# Side-chain recognition between a nanobody and a TerB family protein

The target was a TerB family tellurite resistance protein from Bacteroidales, possibly a single domain of it. Its binding site posed a problem of mixed chemistry: along helices and adjoining loops, nonpolar side chains lay among amides, hydroxyls and carboxylates. A binder had to cover the former without stranding polar groups that would otherwise bond to water.

Target sequence: MNLDLSYKEKIAILYAIKCMMAADGTVVSQEMDLLNKICSMMHVGQNEFNQALEMQNETAVHILKDMSQDKRNLLAYFLQDMARVDGHIDDRERMYFLKLNEALKFTNLHNI

Starting nanobody: EVQLVESGGGLVQAGGSLRLSCVASGITINDNNLAWYRQPPGNERDWVATISDILIIYADSVKGRFTVSRDNAKNTLYLQMNSLEPEDTATYYCWDHDNDIWGQGTLVTVSS

This is the structural model for those sequences.
């Protein structure tokens, strides 16, 4: 992936991912493994994840909306993988994804 | 072969603090995803936190009050519980998802 993410874009992406994970209430080992891979790809860790936990929703959405379509589609790819990591999509995960798609207009989706 | 042994439970007043330990053998604490779960009396087990070599992620109900840490030299995972409330009363379990191994549990009772 040859996208040049800024530090604040990385934090906003982590914010969206943690919101997807939190929607089902439990973080299972497969979700943790996928998150570890995503963090490694973005060269981020606990410090950045903690910053994402403190980020305000309005700030995160603003940053995500300002990203290029390719970056927003990368986010959609991460969210779809996270939602399906254990083979099942929770209704809360689906609703969060649909809400975020309304704001960000992803172009690389499968129906959820 | 793989064993997880929890300790540190007891009776504590609301607003108090308690630190639980989970000593692992047969695995290295950083090599596997581990989790803390709790089972309130008469209820199902609830997820508390998941920990990997990079990240620790908490359930919303315990964020800001509970902290997971580890001592790699002692192969031990800790759960520091602050600002305890009566609803935190439960048997707390350490779990290794990859081997499907649970500890025996340690009882925490939070009184008014």
């Amino acid at each position: 992936m040859n996208l040049d993410l800024s530090y604040k874009e990385k934090i906003a992406i982590l914010y969206a991912i943690k919101c997807m994970m939190a929607a089902d209430g439990t973080v299972v080992s497969q979700e943790m493994d996928l998150l570890n891979k995503i963090c490694s790809m973005m060269h981020v860790g606990q410090n950045e994840f903690n910053q994402a936990l403190e980020m305000q929703n309005e700030t995160a959405v603003h940053i995500l909306k300002d990203m290029s379509q390719d970056k927003r589609n990368l986010l959609a790819y991460f969210l779809q993988d996270m939602a399906r990591v254990d083979g099942h999509i929770d209704d809360r995960e689906r609703m969060y994804f649909l809400k975020l798609n309304e704001a960000l207009k992803f172009t690389n989706l499968h129906n959820i | 072969e793989v064993q997880l042994v929890e300790s540190g439970g007891g009776l504590v007043q609301a607003g108090g603090s308690l630190r639980l330990s989970c000593v692992a053998s047969g695995i290295t604490i950083n090599d596997n995803n581990l989790a803390w779960y709790r089972q309130p009396p008469g209820n199902e087990r609830d997820w508390v936190a998941t920990i990997s070599d990079i990240l620790i992620i908490y359930a919303d109900s315990v964020k800001g009050r509970f902290t997971v840490s580890r001592d790699n030299a002692k192969n031990t995972l800790y759960l520091q519980m602050n600002s305890l409330e009566p609803e935190d009363t439960a048997t707390y379990y350490c779990w290794d998802h990859d081997n499907d191994i649970w500890g025996q549990g340690t009882l925490v009772t939070v009184s008014s």

All structures and outcomes here came from computation, and none was measured in an assay. Residues are numbered sequentially along each chain, without antibody numbering conventions.

In the starting model, the nanobody's second binding loop, CDR2, lay against target V27, M32, L35, N36, Q46 and F49. CDR1 and CDR3 met target S29, and framework residue W47 rested on the target loop around G25. Every change was made in the nanobody, and each mutant was compared with the running best, initially the starting design.

1. The first mutant combined T50Y, I51P, S52L and I57R. T50 had hydrogen-bonded to the backbone of target V27, S52 had bonded to target N36, and I51 had grazed target M32. I57 had lain against target V27, M32 and F49. Computed binding went down, and no reliable complex emerged. Added bulk, a proline and a charge on a nonpolar patch were all plausible causes, but they could not be separated.

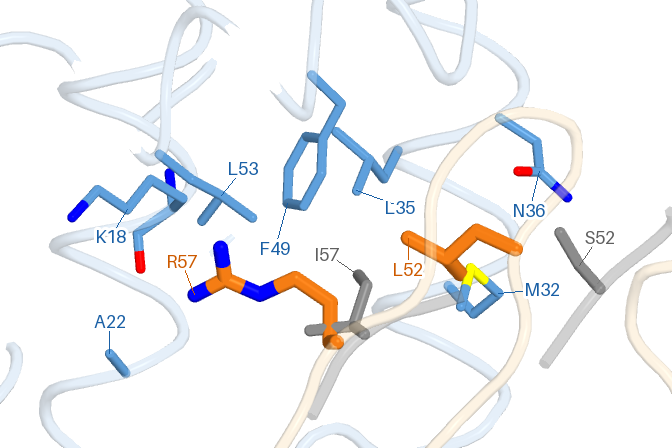
I57R and S52L laid onto the earlier pose near target M32, N36 and F49, with old side chains gray, new ones orange and target residues blue. Each close-up shows one of several predicted models, with close polar atoms joined by dashes; the text goes by what most predictions agree on, which may be fewer bonds.

2. I51L, S52M, I54R and L55I came next. I51 and S52 had bordered target M32, I54 had rested on target N36, and L55 had contacted target M32, L35, Q46 and F49. The result was a predicted loss, with the binding position uncertain. Methionine could not replace the serine's hydroxyl bond and may have crowded the helix, although any of the changes could have contributed.

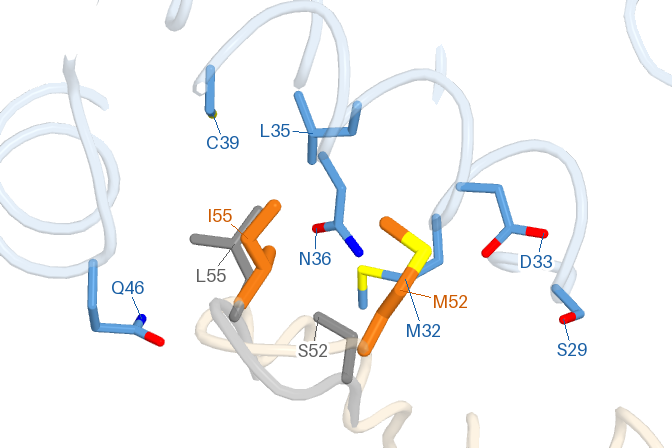
L55I and S52M laid onto the earlier pose near target M32, L35, N36 and Q46.

3. This mutant carried N33L, S52D, I54E and H97Q. The nanobody's N33 had hydrogen-bonded to target S29 and D33, S52 and I54 had met target N36, and H97 had leaned on target S29. Predicted affinity was lower, and the pose was unresolved. Leucine lacked the asparagine's bonding groups, and the new carboxylates may have been unwelcome near the acidic target D33.

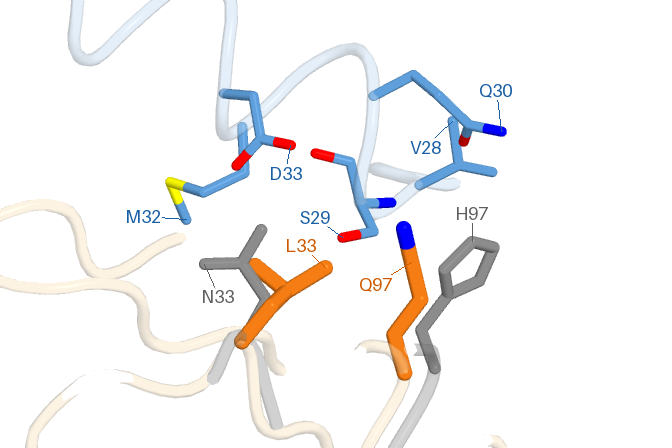
N33L and H97Q laid onto the earlier pose near target S29, M32 and D33.

4. N33S was joined by I51Y, D53E and I54L. N33 had bonded to target S29 and D33, and I54 had covered target N36, while I51 and D53 had only brushed the target. Predicted binding was reduced. Without a dependable model, it remained only a possibility that serine was too short to preserve the asparagine's bonds.

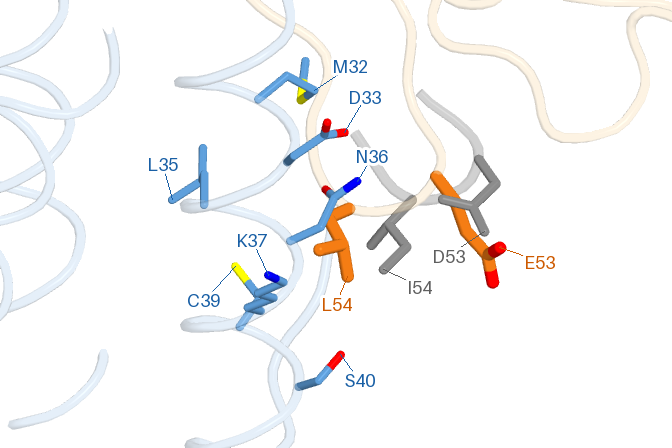
I54L and D53E laid onto the earlier pose near target D33, N36 and C39.

5. I57L moved a methyl branch in the side chain that had touched target V27, M32 and F49. Computed binding fell, and the nanobody had no well-defined placement. Since size and nonpolar character were conserved, shape probably mattered in this version of the loop, but the contacts offered no fuller explanation.

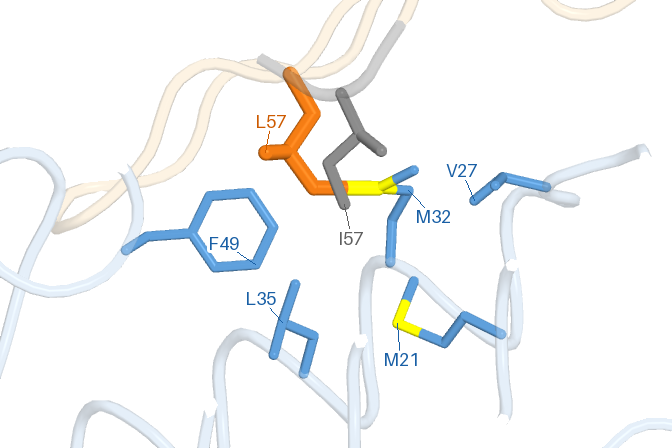
I57L beside target V27, M32 and F49.

6. The changes were N33S, T50F, S52V and D98L. N33, T50 and S52 had hydrogen-bonded to target S29, V27 and N36 respectively, whereas D98 had scarcely reached target S29. A predicted loss followed, without a trustworthy pose. Exchanging hydroxyls for hydrocarbon may have left polar target groups unpaired, though no individual change was tested.

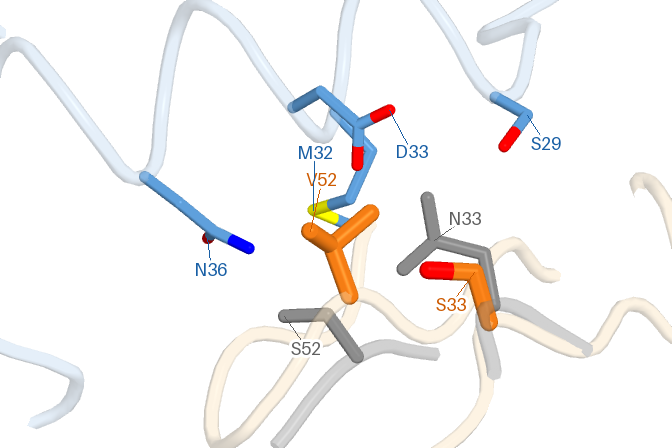
N33S and S52V laid onto the earlier pose near target S29, M32, D33 and N36.

7. D53Y placed an aromatic ring where the aspartate had made only glancing contact with target N36. Predicted affinity was lower, and no convincing complex formed. So slight a contact did not explain the result. The ring may have disturbed the conformation of CDR2.

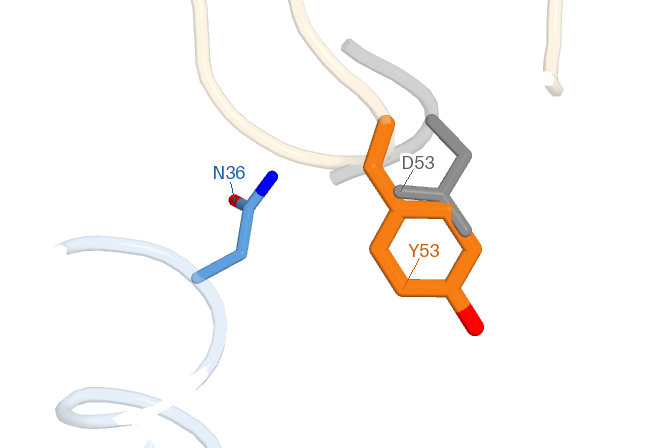
D53Y beside target N36.

8. N33A, I51D, L55R and I57Q were introduced together. N33 had bonded to target S29 and D33, I51 had skimmed target M32, and L55 and I57 had shared target M32 and F49. Computed binding went down, leaving the pose in doubt. The mutant had removed hydrogen-bonding groups from a polar region and added them to a nonpolar one, and either mismatch could have been responsible.

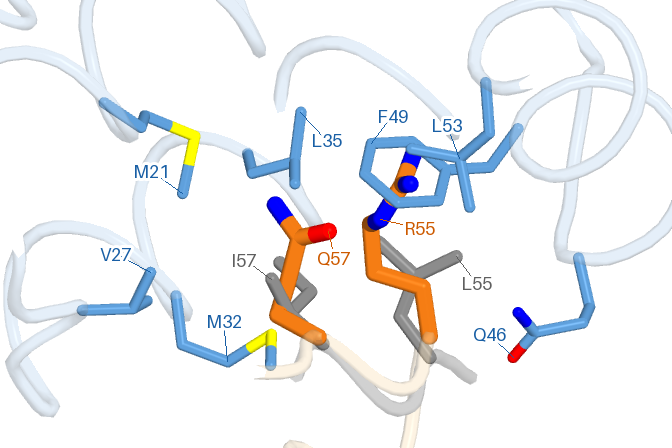
L55R and I57Q laid onto the earlier pose near target V27, M32, L35 and F49.

9. L55P replaced the leucine that had nestled among target M32, L35, Q46 and F49. This gave a predicted loss and no credible binding geometry. Proline has less reach, restricts the backbone and lacks an amide hydrogen, so both packing and loop shape may have suffered.

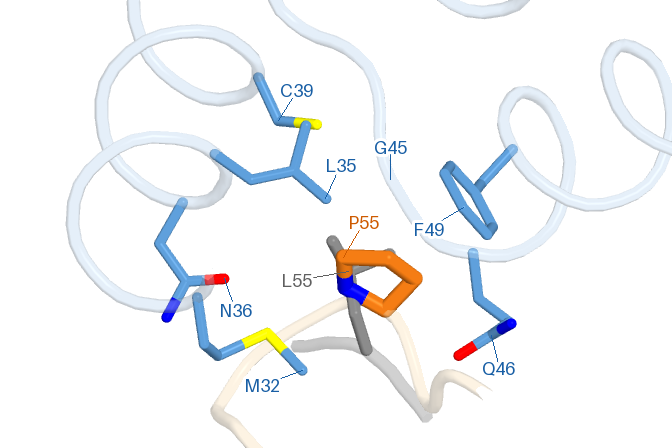
L55P among target M32, L35, Q46 and F49.

10. L55K exchanged the same leucine, with its contacts to target L35 and F49, for a long, charged side chain. Predicted binding was reduced, and the complex could not be modelled reliably. Burying an ammonium group without an acidic partner is costly, which probably outweighed any packing by the lysine's hydrocarbon stem.

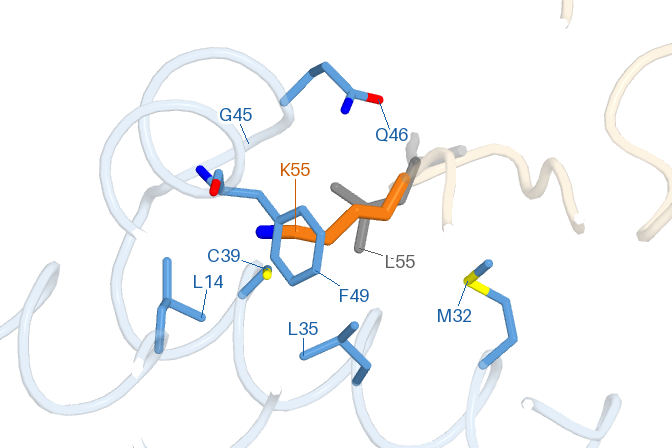
L55K among target M32, L35, C39 and F49.

11. S52G removed the side chain that had rested on target M32 and hydrogen-bonded to target N36. Computed binding went up, and this mutant became the running best. Glycine itself hardly touched either residue, but the nanobody's I54 and L55 now reached target C39, and the backbone of L55 bonded to target N36. Glycine's small size and flexibility probably let the loop settle against the helix, trading a side-chain bond for a backbone bond and broader packing.

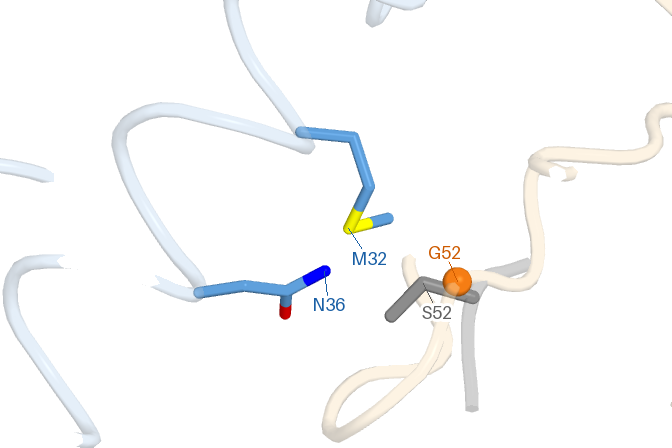
S52G beside target M32 and N36.

12. G52A, L55Q, H97V and D98I were made on the new running best. G52 had lain lightly by target M32 and N36, and L55 had occupied the hollow lined by target L35, C39 and F49. H97 had touched target S29, to which D98 was now hydrogen-bonded. The predicted loss was large, and the pose was indeterminate. A methyl at 52, an amide in the hollow and a missing bond from 98 were all possible causes.

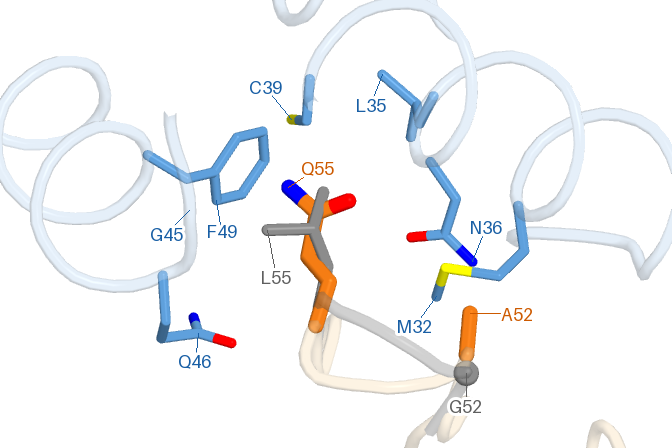
L55Q and G52A laid onto the earlier pose near target L35, N36, C39 and F49.

13. I54E put a carboxylate in place of the isoleucine that had covered target N36, C39 and G45. Predicted affinity was far lower, with no secure placement of the nanobody. This uncharged surface offered little to compensate glutamate for shedding water, and the isoleucine's nonpolar contact was probably lost too.

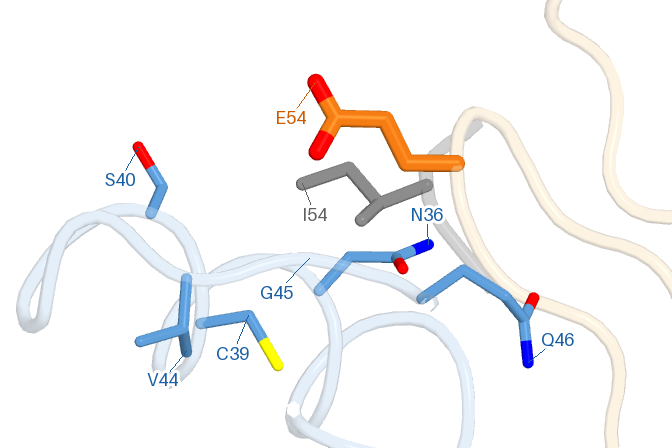
I54E beside target N36, C39 and G45.

14. L55S shortened the side chain that had contacted target L35, C39, G45, Q46 and F49. Computed binding dropped sharply, and no reliable pose remained. Serine could in principle keep the backbone bond to target N36, but would have left the hollow underfilled. Together with the proline and lysine mutants, this suggested a need for nonpolar bulk at 55.

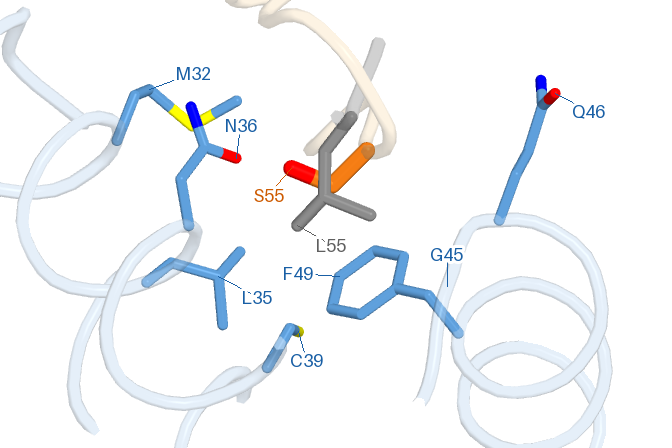
L55S among target L35, C39, G45 and F49.

15. This mutant combined I51A, D53K, L55I and I57L. I51 and D53 had grazed target M32 and N36 respectively, L55 had filled the hollow, and I57 had met target V27, M32 and F49. Predicted binding was improved, and all these changes were carried forward. I55 kept the hollow and the backbone bond but let go of target Q46, L57 retained its predecessor's partners, and A51 and K53 remained marginal. The backbone of I54 gained a bond to target N36, while W47 shifted from target T26 and V27 toward D24. No single change could be credited. Because I57L alone had been unfavorable earlier, its effect probably depended on the surrounding loop, or the other changes outweighed it.

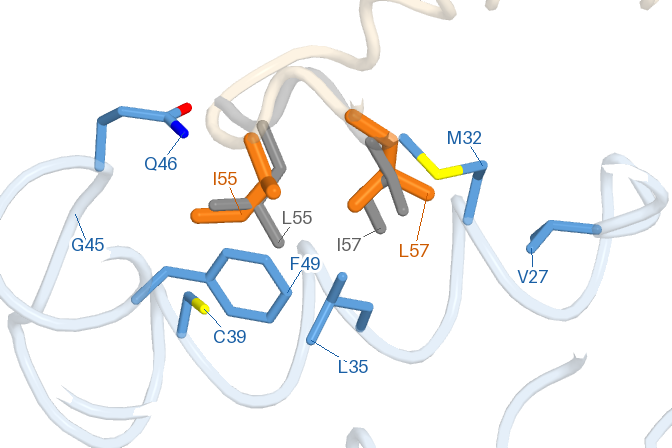
L55I and I57L among target V27, M32, L35, C39 and F49.

16. H97L replaced a CDR3 histidine that by now hydrogen-bonded to the backbone of target V27 and lay against target V28 and S29. The outcome was a predicted gain, making this the running best. L97 bonded to target S29 through its own backbone, while the nanobody's N33 gave up its bond to the S29 side chain. The contacts did not clearly explain the gain, though CDR3 may have adopted a more comfortable position.

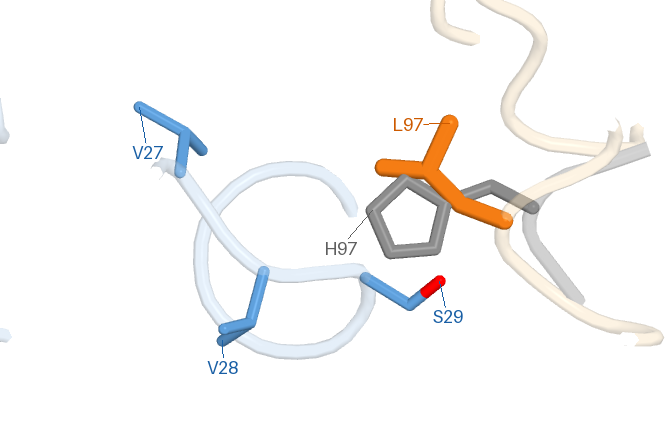
H97L beside target V27, V28 and S29.

17. K53R, I55T, I56M and L97V were tested together. K53 had brushed target N36, I55 had filled the hollow, and I56 and L97 had made backbone bonds to target Q46 and S29 respectively. Predicted binding was greatly reduced, and the model gave no dependable pose. A smaller, polar residue at 55 was a likely cause, given the serine result, but the other changes may have contributed.

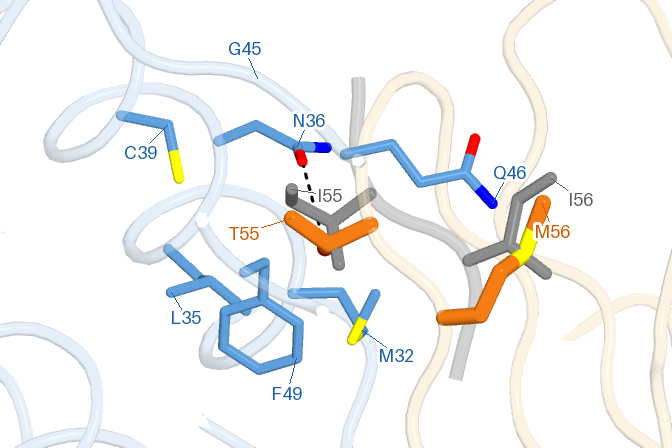
I55T and I56M laid onto the earlier pose near target L35, C39, Q46 and F49.

18. T50D introduced a charge where threonine had rested against target M32. Computed binding went down steeply. The aspartate made only faint contact with target V27 and M32. The nanobody's N33 lost its hold on target M32 and the S29 backbone, but regained the S29 side chain. L97 also leaned on that serine, and K53 formed a salt bridge with target D33. These additions apparently could not offset the lost packing and a carboxylate beside nonpolar residues.

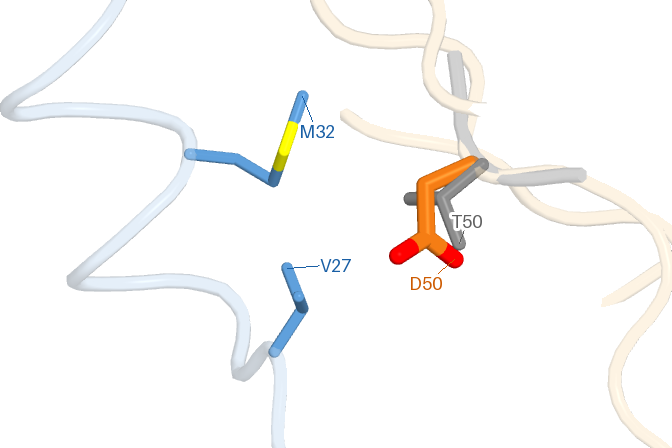
T50D beside target V27 and M32.

The best design overall was mutant 16, which carried I51A, S52G, D53K, L55I, I57L and H97L. Its predicted affinity was far higher than that of the starting design, and its interface was modelled with confidence.

Final nanobody: EVQLVESGGGLVQAGGSLRLSCVASGITINDNNLAWYRQPPGNERDWVATAGKIIILYADSVKGRFTVSRDNAKNTLYLQMNSLEPEDTATYYCWDLDNDIWGQGTLVTVSS

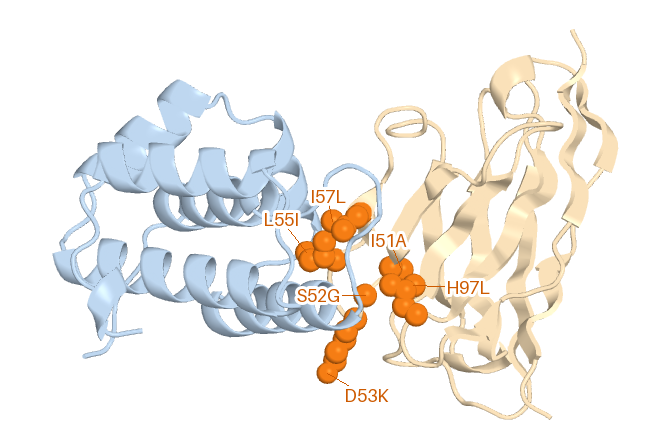
The whole final complex, with the target pale blue, the binder pale orange and the side chains that differ from the start shown as orange spheres.

The predictions favored an interface carried by a closely fitted, largely nonpolar CDR2. They called for isoleucine at 54 over target N36 and C39, leucine or isoleucine at 55 against target L35, C39 and F49, and a branched hydrocarbon at 57 against target V27, M32 and F49, with the choice of isomer possibly depending on its neighbors. Glycine was preferred at 52, threonine over aspartate at 50, and leucine over histidine at 97.

In the final model, backbone bonds ran from nanobody 54 and 55 to target N36, from 56 to target Q46 and from 97 to target S29. The nanobody's N33 and D98 added polar contacts around target S29, and framework Y37 and W47 met the target's G25 loop, although none of these side chains was tested alone.

The predictions argued against carboxylates at 50 or 54, tyrosine at 53, and proline, charge or a small polar residue at 55. They favored keeping nonpolar side chains on the target's nonpolar patch and leaving the loop room to bond through its backbone.